# Reading an antibody interface on a bacterial PIN domain

## The target and its site

The target is a PIN domain nuclease from bacteria, a member of a family known for metal-dependent cutting of RNA; the sequence shown may be one domain of a longer protein.

Target sequence: MRILLDTHTFLWFIGGNPKLGNYARQVIENTENERLLSVVSLWEMSIKASIGKLRLNLTFPEILSKHIEGNAMKLLHIKPVHLDIVRSLPFHHKDPFDRLIIVQGQSENVLILSRDKVFDTYDKVQRIWEL

The binder is an antibody Fv, a heavy-chain variable domain paired with a light-chain one. Its residues are counted sequentially along each chain.

Starting antibody: VH: EVQLVESGGGLVKPGGSLKLSCAASGFTDSPLGMSWVRQSPEKRLEWVATIFIILDEEYYPDSVKGRFTISRDNAKNTLYLQMSSLRSDDTAIYYCTRSVQRGVIFEYWGQGTILTVSS VL: DIVVTQSPKFMSTSAGDRVSITCKARQDDDYDVNWYQQKPGQSPKLLIYRTSTRHTGVPDRFTGSGSGTDFTLTISSVQSEDVADYFCQQSSDEQITFGAGTKLELK

The predicted pose of the binder on its target:
């Protein structure tokens, strides 16, 4: 299956954090799955680090080589169609990063691996997290 | 060979403070997590603290939260446990642990250092 | 708090016997169980992680199994060097708990 990780899911995976449950970890580790990470998540990480909200002991080149390429994850870029859809997206979230990740899930017709149940309030979004 | 060596244990009165150290050597990989686990005189094992290295995230059980602080010095390959407001039920052998596995797994263990809290 | 119940507390067996130690969680939290061995006078050592994966250097006679709330460590043919205390450990989101332990002795 094709899955898009949200930012927290990616961070818990690379950091080894047990907030990533066994099911979510197994989904990411299953090489038959296509694992996607949005460039929006990398931007969110950079912004949070710059304002002291995220301590990150790796450089972005290290994250790219060791954790994205090393796990055969694919980066999902922003397309103009995503930007048009987000303009009319309901405000169940205020977080601009989550809003764009949601629209990418809708537009690219992929599952979103996220613990955030607010994702369930959007049309045409399928969220998975646990069995 | 890989080695974890704890130090800093001793005899402390209730309400006192103590800092434990753990020196890591011989490892060729980077850890995902390092932890402290204690063993009571009754041989019960209890998790005390974990630090996840990449994001520098600290976790504690309620029994020690606010009293114990885990930290590390990457340059010295050293893990610390700062303990305060010590109680008699903190009396235990304190083990340092290290893992490259995702999740909280106590993959490698030191030999332990003894803390006695005696009223 | 997530409590794991380990049984039996004590086991006396003969060399070559097959033995099983169980670990039950109160809740099915979709988390694995790890198993540790502690020989007399030594620190604990990891045997099995993620329910069934043997750690490096662990003999094939040690197997882990289970799912949901019920987990088992099996020793297929007990050896004299297997005299030890055995502990299961569950990790959940914010809770990491050990079983009370099982003492294995030879008759």

The site joins helix residues, including target Phe13, Ile14, Asn22, Arg25 and Glu29, to loops at target 16–21 and 54–58. It mixes greasy patches with charges of both signs. Nothing here is measured in a laboratory: the structures are computed, and each effect is called from how a structure prediction model rates the interface.

## Heavy-chain CDR-H2 and CDR-H3, with light-chain CDR-L1

Heavy-chain Ile54 rests against target Ile14 and Leu58, and its backbone bonds to that of target Asn57. Heavy-chain Arg102 pairs with target Glu29 and bonds to the backbone of Phe13, while light-chain Asp30 bonds to Asn22 and Tyr23. What happens with heavy-chain isoleucine 54 to methionine and arginine 102 to leucine, plus light-chain aspartate 30 to tyrosine?

A large predicted loss, and the baseline stays as it was. The model no longer places the antibody reliably, so there are no new contacts to interpret. Losing the positive charge opposite target Glu29 may contribute, but the three replacements cannot be separated.

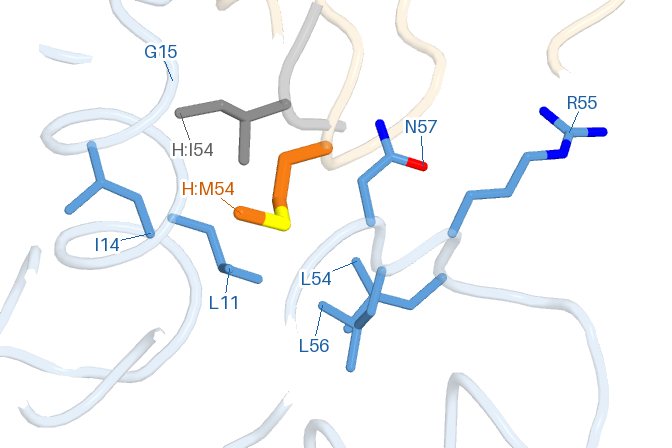
Heavy-chain isoleucine 54 to methionine near target Ile14, Arg55 and Asn57, with the old side chain gray, the new one orange and the target's residues blue. Dashes in these pictures mark polar contacts in a single prediction; a bond that most other predictions lack is treated as absent in the text.

Heavy-chain Leu55 touches target Leu11, and heavy-chain Gln101 has no steady contact with the target. Does changing leucine 55 to threonine and glutamine 101 to arginine alter the prediction?

The pair is more likely to bind, by the model, and both replacements enter the baseline. Thr55 makes only slight contact with target Leu54, Arg55 and Asn57; Arg101 still has no steady contact. Nearby, heavy-chain Asp56 gains a hydrogen bond to target Asn57. A small polar side chain plausibly suits this polar stretch, though the trial does not isolate it.

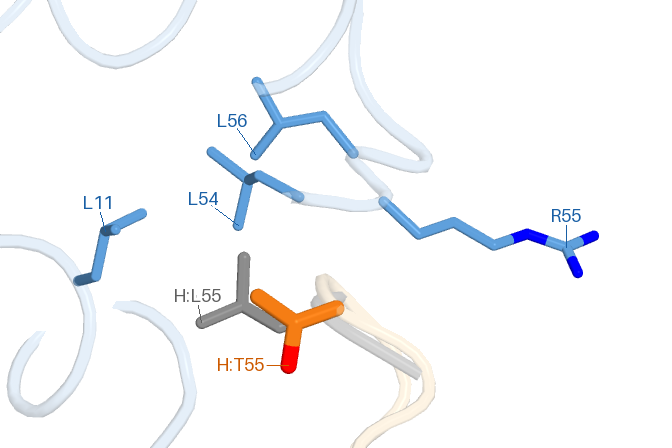
Heavy-chain leucine 55 to threonine, shown with target Leu11, Leu54, Arg55 and Leu56.

## CDR-H1 and CDR-H2 against the target's loops

Heavy-chain Leu32 lightly meets target Ile14, Gly15 and Gly16; light-chain Tyr31 grazes Asn22, and light-chain Gln95 has no steady contact. How does the baseline respond to heavy-chain leucine 32 to tyrosine with light-chain tyrosine 31 to lysine and glutamine 95 to threonine?

The set is predicted to be harmless, but it brings no improvement and is not kept. Tyr32 sits more fully against the same three target residues, and Lys31 lightly reaches Pro18, Gly21 and Asn22. Heavy-chain Ile54 and Tyr59 each lose a contact, which may offset the broader aromatic surface.

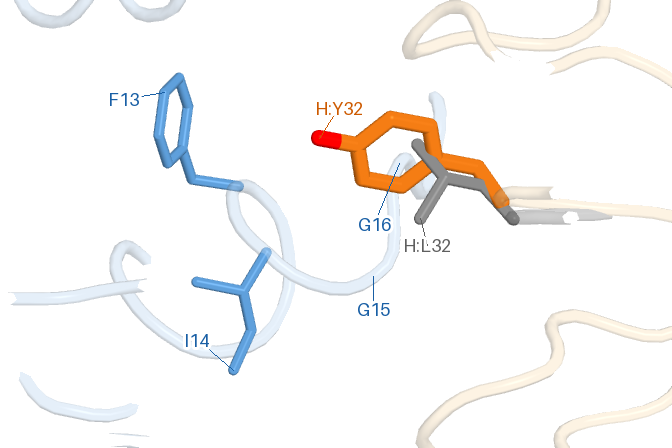
Heavy-chain leucine 32 to tyrosine beside target Phe13, Ile14, Gly15 and Gly16.

Heavy-chain Ile54 now also touches target Gly15, and heavy-chain Gly103 shares a backbone-to-backbone bond with target Gly16. Light-chain Ser92 only brushes Pro18. Is a gentle swap, heavy-chain isoleucine 54 to leucine, tolerated alongside glycine 103 to lysine and light-chain serine 92 to valine?

Predicted binding is much weaker, so the baseline is unchanged. Yet Leu54 keeps its neighbours and adds target Leu56, and Lys103 keeps the backbone bond while touching Pro18. Val92 loses its slight contact, as do two residues elsewhere. These contacts do not explain so large a drop.

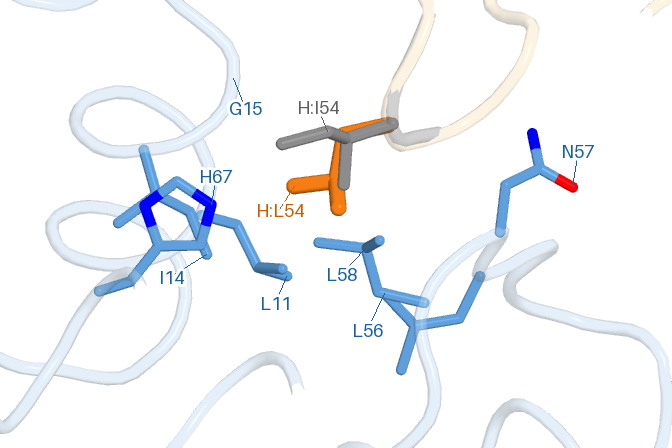
Heavy-chain isoleucine 54 to leucine among target Ile14, Leu56, Asn57 and Leu58.

Heavy-chain Tyr59 bonds to target Asn17 and lies against Asn17 and Lys19. Light-chain Ser92 and Glu94 lightly meet Pro18 and Lys19 respectively. What follows from heavy-chain tyrosine 59 to asparagine with light-chain serine 92 to alanine and glutamate 94 to glutamine?

Essentially nothing: predicted binding is level with the baseline, which remains in place. Asn59 and Ala92 have no steady contact, while Gln94 rests more firmly on target Lys19. Heavy-chain Glu57 also forms a salt bridge with Lys19, a new charge pairing that may compensate for the lost tyrosine contacts.

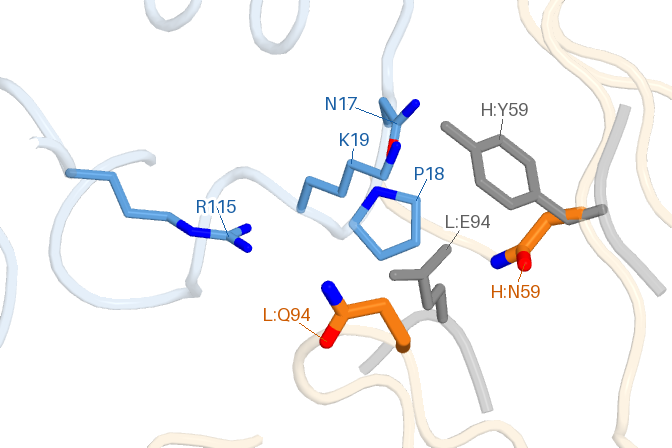
Heavy-chain tyrosine 59 to asparagine and light-chain glutamate 94 to glutamine around target Asn17, Pro18, Lys19 and Arg115.

Heavy-chain Thr55 has slight contact with target Leu54, Arg55 and Asn57; light-chain Gln95 has none that is steady. Would threonine 55 to leucine, paired with light-chain glutamine 95 to proline, help?

It is less likely to bind, by the model, and neither replacement is kept. Leu55 gains contact with target Leu11 and Gly15, while Pro95 still reaches nothing steadily. More greasy contact does not rescue this trial; the loss of the hydrogen bond between heavy-chain Asp56 and target Asn57 is one possible reason.

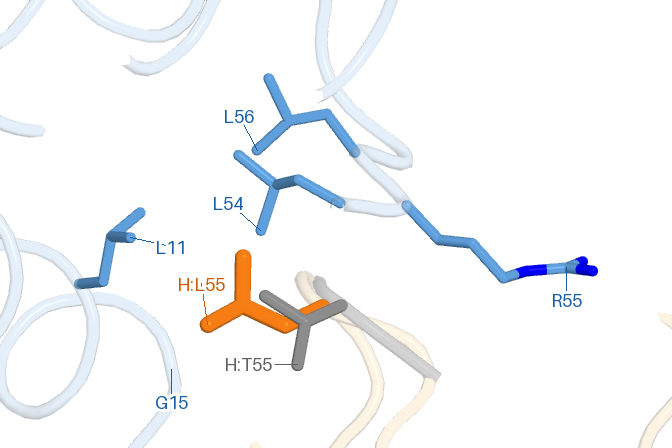
Heavy-chain threonine 55 to leucine with target Leu11, Gly15, Leu54, Arg55 and Leu56.

Heavy-chain Phe52 covers target Gly16, Asn17 and Pro18, beside Ile54 with its contacts to Ile14, Gly15 and Leu58. Light-chain Asp32 bonds to Asn22 and pairs with Arg25. Can the interface absorb heavy-chain phenylalanine 52 to proline and isoleucine 54 to threonine together with light-chain aspartate 32 to threonine?

The combination is predicted to be severely harmful, and the baseline stands. No trustworthy placement emerges from which to read new contacts. Removing an aromatic ring, a greasy side chain and a negative charge together plausibly undermines the site, but the share of each is unknown.

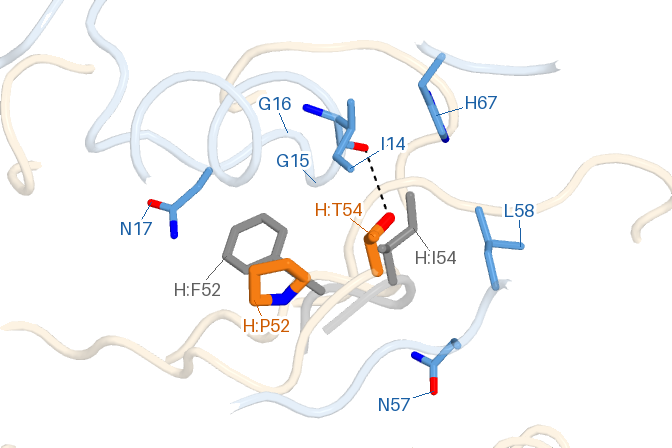
Heavy-chain phenylalanine 52 to proline and isoleucine 54 to threonine near target Ile14, Gly16, Asn17 and Leu58.

## The light-chain edge and its heavy-chain neighbours

Light-chain Asp30 bonds to target Asn22 and to the backbone of Tyr23, while Glu94 lightly meets Lys19. Heavy-chain Phe52 still covers Gly16 to Pro18. What is the effect of light-chain aspartate 30 to histidine and glutamate 94 to aspartate, joined by heavy-chain phenylalanine 52 to serine?

There is a large predicted loss, and all three replacements are dropped. Again the model offers no dependable arrangement. Serine is much smaller than phenylalanine and lacks its aromatic surface, a likely handicap, though the light-chain changes may matter too.

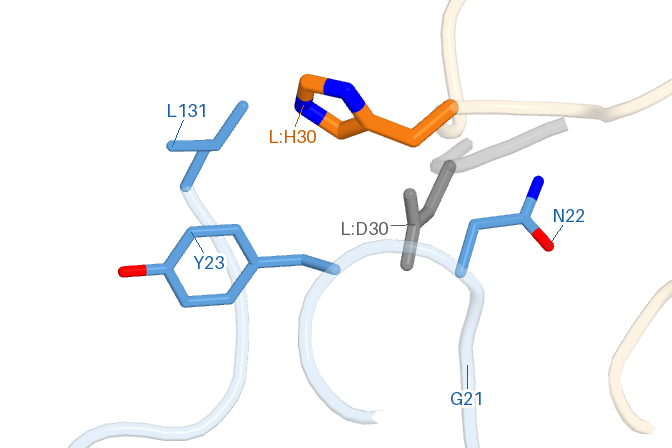
Light-chain aspartate 30 to histidine, laid onto the earlier design's pose, near target Gly21, Asn22, Tyr23 and Leu131.

Light-chain Asp32 bonds to target Asn22 and forms a salt bridge with Arg25; its neighbour Tyr31 grazes Asn22. Heavy-chain Thr55 keeps its slight loop contacts. Do light-chain tyrosine 31 to leucine and aspartate 32 to leucine, with heavy-chain threonine 55 to serine, preserve binding?

By the model, binding becomes far less likely, and the baseline holds. Leu32 still touches target Asn22 but loses the hydrogen bond and salt bridge. Leu31 and Ser55 make only slight contact, and light-chain Ser91 gains a backbone bond to Asn22. The missing negative charge opposite Arg25 is the likeliest reason, though not an isolated one.

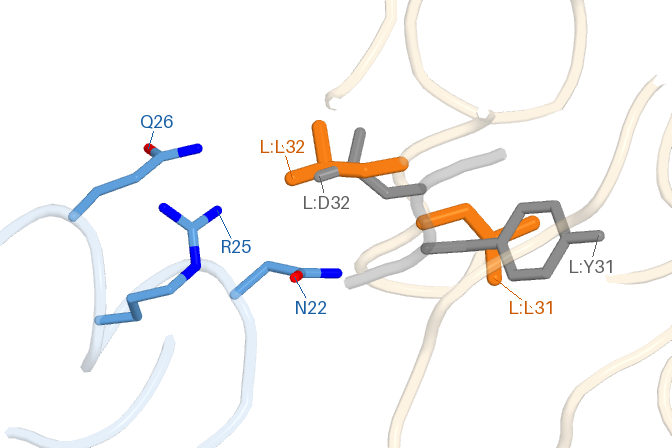
Light-chain tyrosine 31 to leucine and aspartate 32 to leucine with target Asn22, Arg25 and Gln26.

Heavy-chain Arg102 pairs with target Glu29 and touches Phe13 and Gly16; Gly103 bonds backbone-to-backbone with Gly16. Light-chain Arg50 lies against Arg25 despite their like charges. How do heavy-chain arginine 102 to serine and glycine 103 to proline fare with light-chain arginine 50 to asparagine?

Predicted binding is weaker, leaving the baseline unchanged. Ser102 bonds to the backbone of target Gly16, Pro103 touches that glycine, and Asn50 only skims Arg25. The lost salt bridge to Glu29 is a plausible cause, alongside weakened contacts elsewhere in CDR-H2.

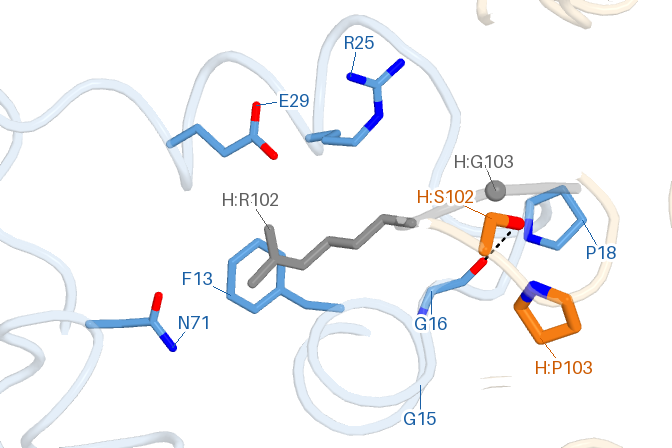
Heavy-chain arginine 102 to serine and glycine 103 to proline near target Phe13, Gly16, Arg25 and Glu29.

Suppose light-chain arginine 50 to asparagine is tried again, now with only light-chain glutamate 94 to leucine. Arg50 still faces target Arg25, and Glu94 lightly meets Lys19. Does the prediction move?

Hardly at all; the pair is predicted to be harmless and is not carried forward. Asn50 has slight contact with Arg25, while Leu94 rests against target Pro18 and Lys19. The relief of like charges and the added greasy contact may be offset by the loss of light-chain Glu94's negative charge near Lys19.

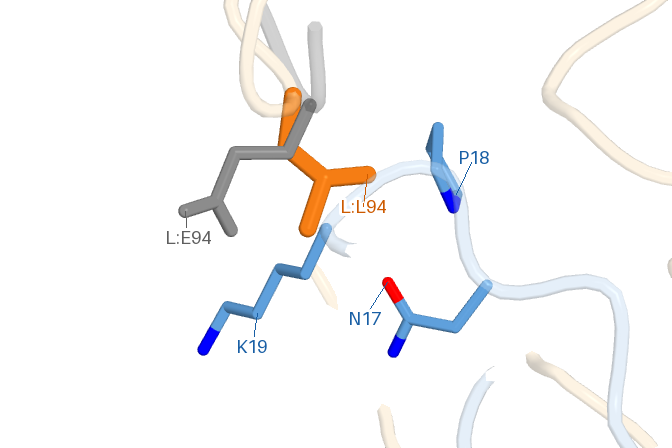
Light-chain glutamate 94 to leucine beside target Asn17, Pro18 and Lys19.

## CDR-H2 over the glycine-rich turn

Heavy-chain Phe52 covers target Gly16, Asn17 and Pro18, light-chain Asp32 pairs with Arg25, and light-chain Ser91 has no steady contact. Could polar side chains serve instead, with heavy-chain phenylalanine 52 to asparagine and light-chain aspartate 32 to threonine and serine 91 to asparagine?

This trial brings a steep predicted loss, and the baseline is retained. With no reliable placement, the new side chains' contacts cannot be read. Asparagine lacks the aromatic surface of phenylalanine, and threonine lacks aspartate's charge; either could contribute.

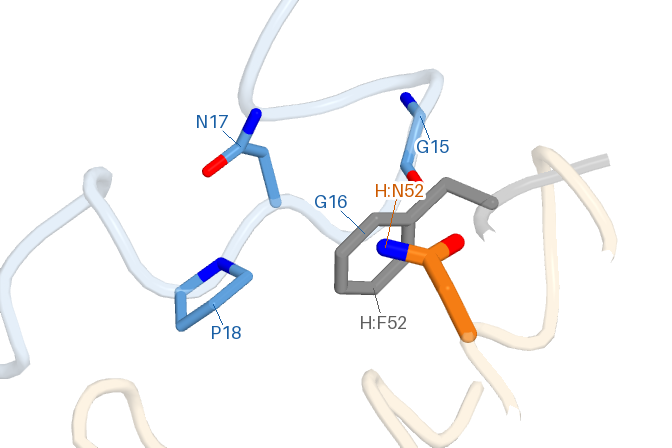
Heavy-chain phenylalanine 52 to asparagine near target Gly15, Gly16, Asn17 and Pro18.

Heavy-chain Ile54 touches target Ile14, Gly15 and Leu58, while light-chain Tyr31 and Ser92 have slight contacts with Asn22 and Pro18. What does heavy-chain isoleucine 54 to threonine do when accompanied by light-chain tyrosine 31 to histidine and serine 92 to threonine?

The result is a predicted loss, so the baseline remains. Thr54 keeps the backbone bond to target Asn57 and contact with Ile14, but no longer touches Gly15 or Leu58. His31 and Thr92 stay lightly engaged. A smaller, more polar side chain probably fills the greasy patch less well.

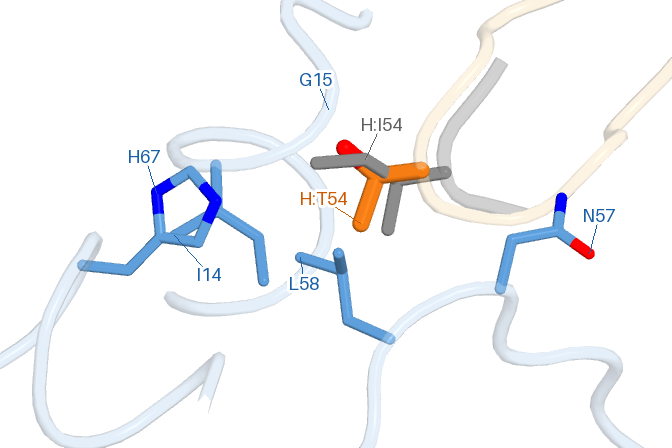
Heavy-chain isoleucine 54 to threonine with target Ile14, Gly15, Asn57, Leu58 and His67.

## CDR-H1 and CDR-L1 around the rim

Heavy-chain Ser30 and Gly33 and light-chain Asp29 all lack steady target contact. Can heavy-chain serine 30 to aspartate and glycine 33 to alanine, with light-chain aspartate 29 to threonine, still matter?

They are predicted to be helpful as a set, and all three join the baseline. None gains a steady contact itself. Elsewhere, heavy-chain Leu32 and Arg102 and light-chain Tyr31 gain contacts with target Gly15, Arg25 and Gly21, but other contacts disappear. The contacts do not settle why the prediction improves.

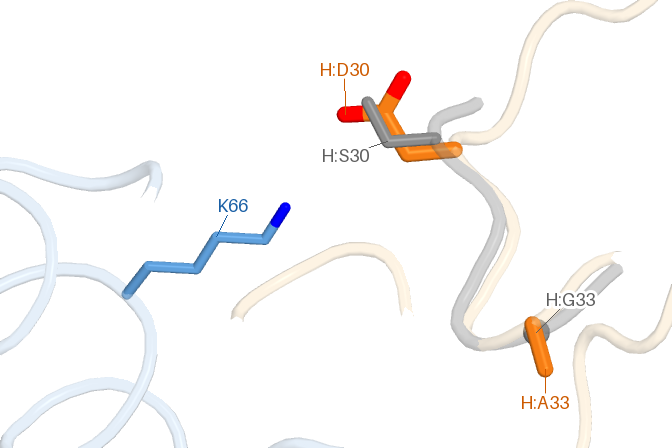
Heavy-chain serine 30 to aspartate and glycine 33 to alanine, with target Lys66.

On this new baseline, heavy-chain Leu32 touches target Gly15, and light-chain Tyr31 bonds to the backbone of Pro18 and touches Gly21. Light-chain Ile96 has no steady contact. What if heavy-chain leucine 32 to tyrosine and light-chain tyrosine 31 to lysine return, now with light-chain isoleucine 96 to valine?

Predicted binding is stronger, and all three replacements are carried forward. Tyr32 spreads over target Ile14, Gly15 and Gly16; Lys31 keeps the bond to Pro18 but loses Gly21, and Val96 remains without steady contact. The broader aromatic contact may help, but the same pair brought no gain earlier, so the changed background or Val96 may also matter.

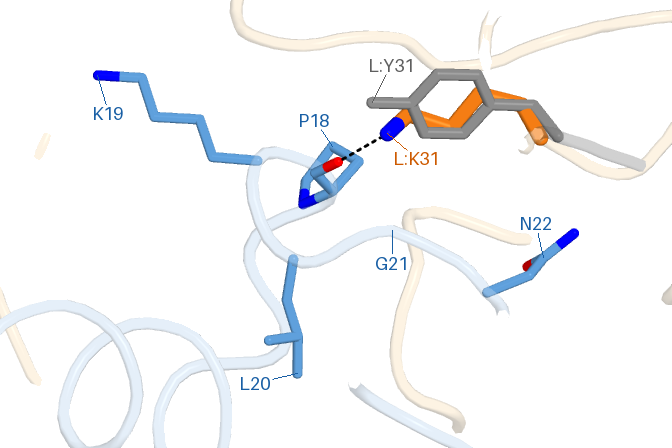
Light-chain tyrosine 31 to lysine near target Pro18, Lys19, Leu20, Gly21 and Asn22.

This latest baseline is the overall best, with a large predicted gain over the starting antibody. It carries heavy-chain Asp30, Tyr32, Ala33, Thr55 and Arg101, and light-chain Thr29, Lys31 and Val96.

Final antibody: VH: EVQLVESGGGLVKPGGSLKLSCAASGFTDDPYAMSWVRQSPEKRLEWVATIFIITDEEYYPDSVKGRFTISRDNAKNTLYLQMSSLRSDDTAIYYCTRSVRRGVIFEYWGQGTILTVSS VL: DIVVTQSPKFMSTSAGDRVSITCKARQDTDKDVNWYQQKPGQSPKLLIYRTSTRHTGVPDRFTGSGSGTDFTLTISSVQSEDVADYFCQQSSDEQVTFGAGTKLELK

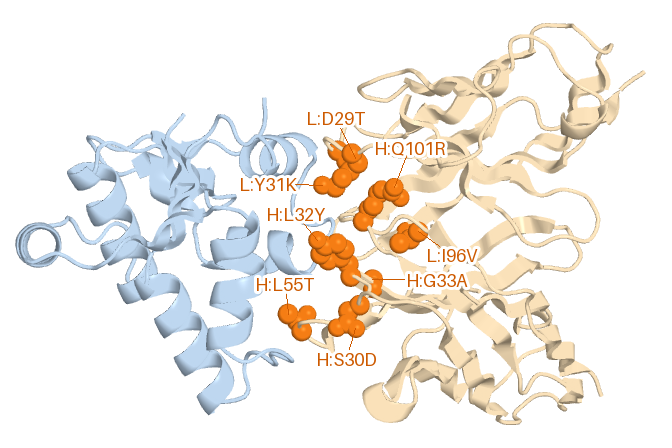
The whole final complex, with the target pale blue, the binder pale orange and the side chains that differ from the start as orange spheres.

## What this target wants from a binder

The predictions favor an aromatic side chain at heavy-chain 52, over target Gly16 to Pro18: every trial replacing Phe52 loses heavily, always in company. They also favor keeping isoleucine at heavy-chain 54, against Ile14 and Leu58; methionine, leucine and threonine all appear in losing sets. At heavy-chain 55, small, polar threonine looks preferable to leucine, while tyrosine at 32 is promising but depends on context.

Charge matters around this core. The predictions favor arginine at heavy-chain 102, facing target Glu29, and aspartate at light-chain 30 and 32, near Asn22 and Arg25. Glycine at heavy-chain 103 also seems worth keeping. Light-chain Asp93, paired with target Arg115, is an untested contact to preserve.

Heavy-chain 59 and light-chain 50 and 94 appear more forgiving, since some sets changing them leave the prediction level. The predictions advise against trading the core aromatic for a small side chain or removing the matched charges, and against assuming that more contact means stronger binding. Because most replacements come in groups, these remain leads to test singly.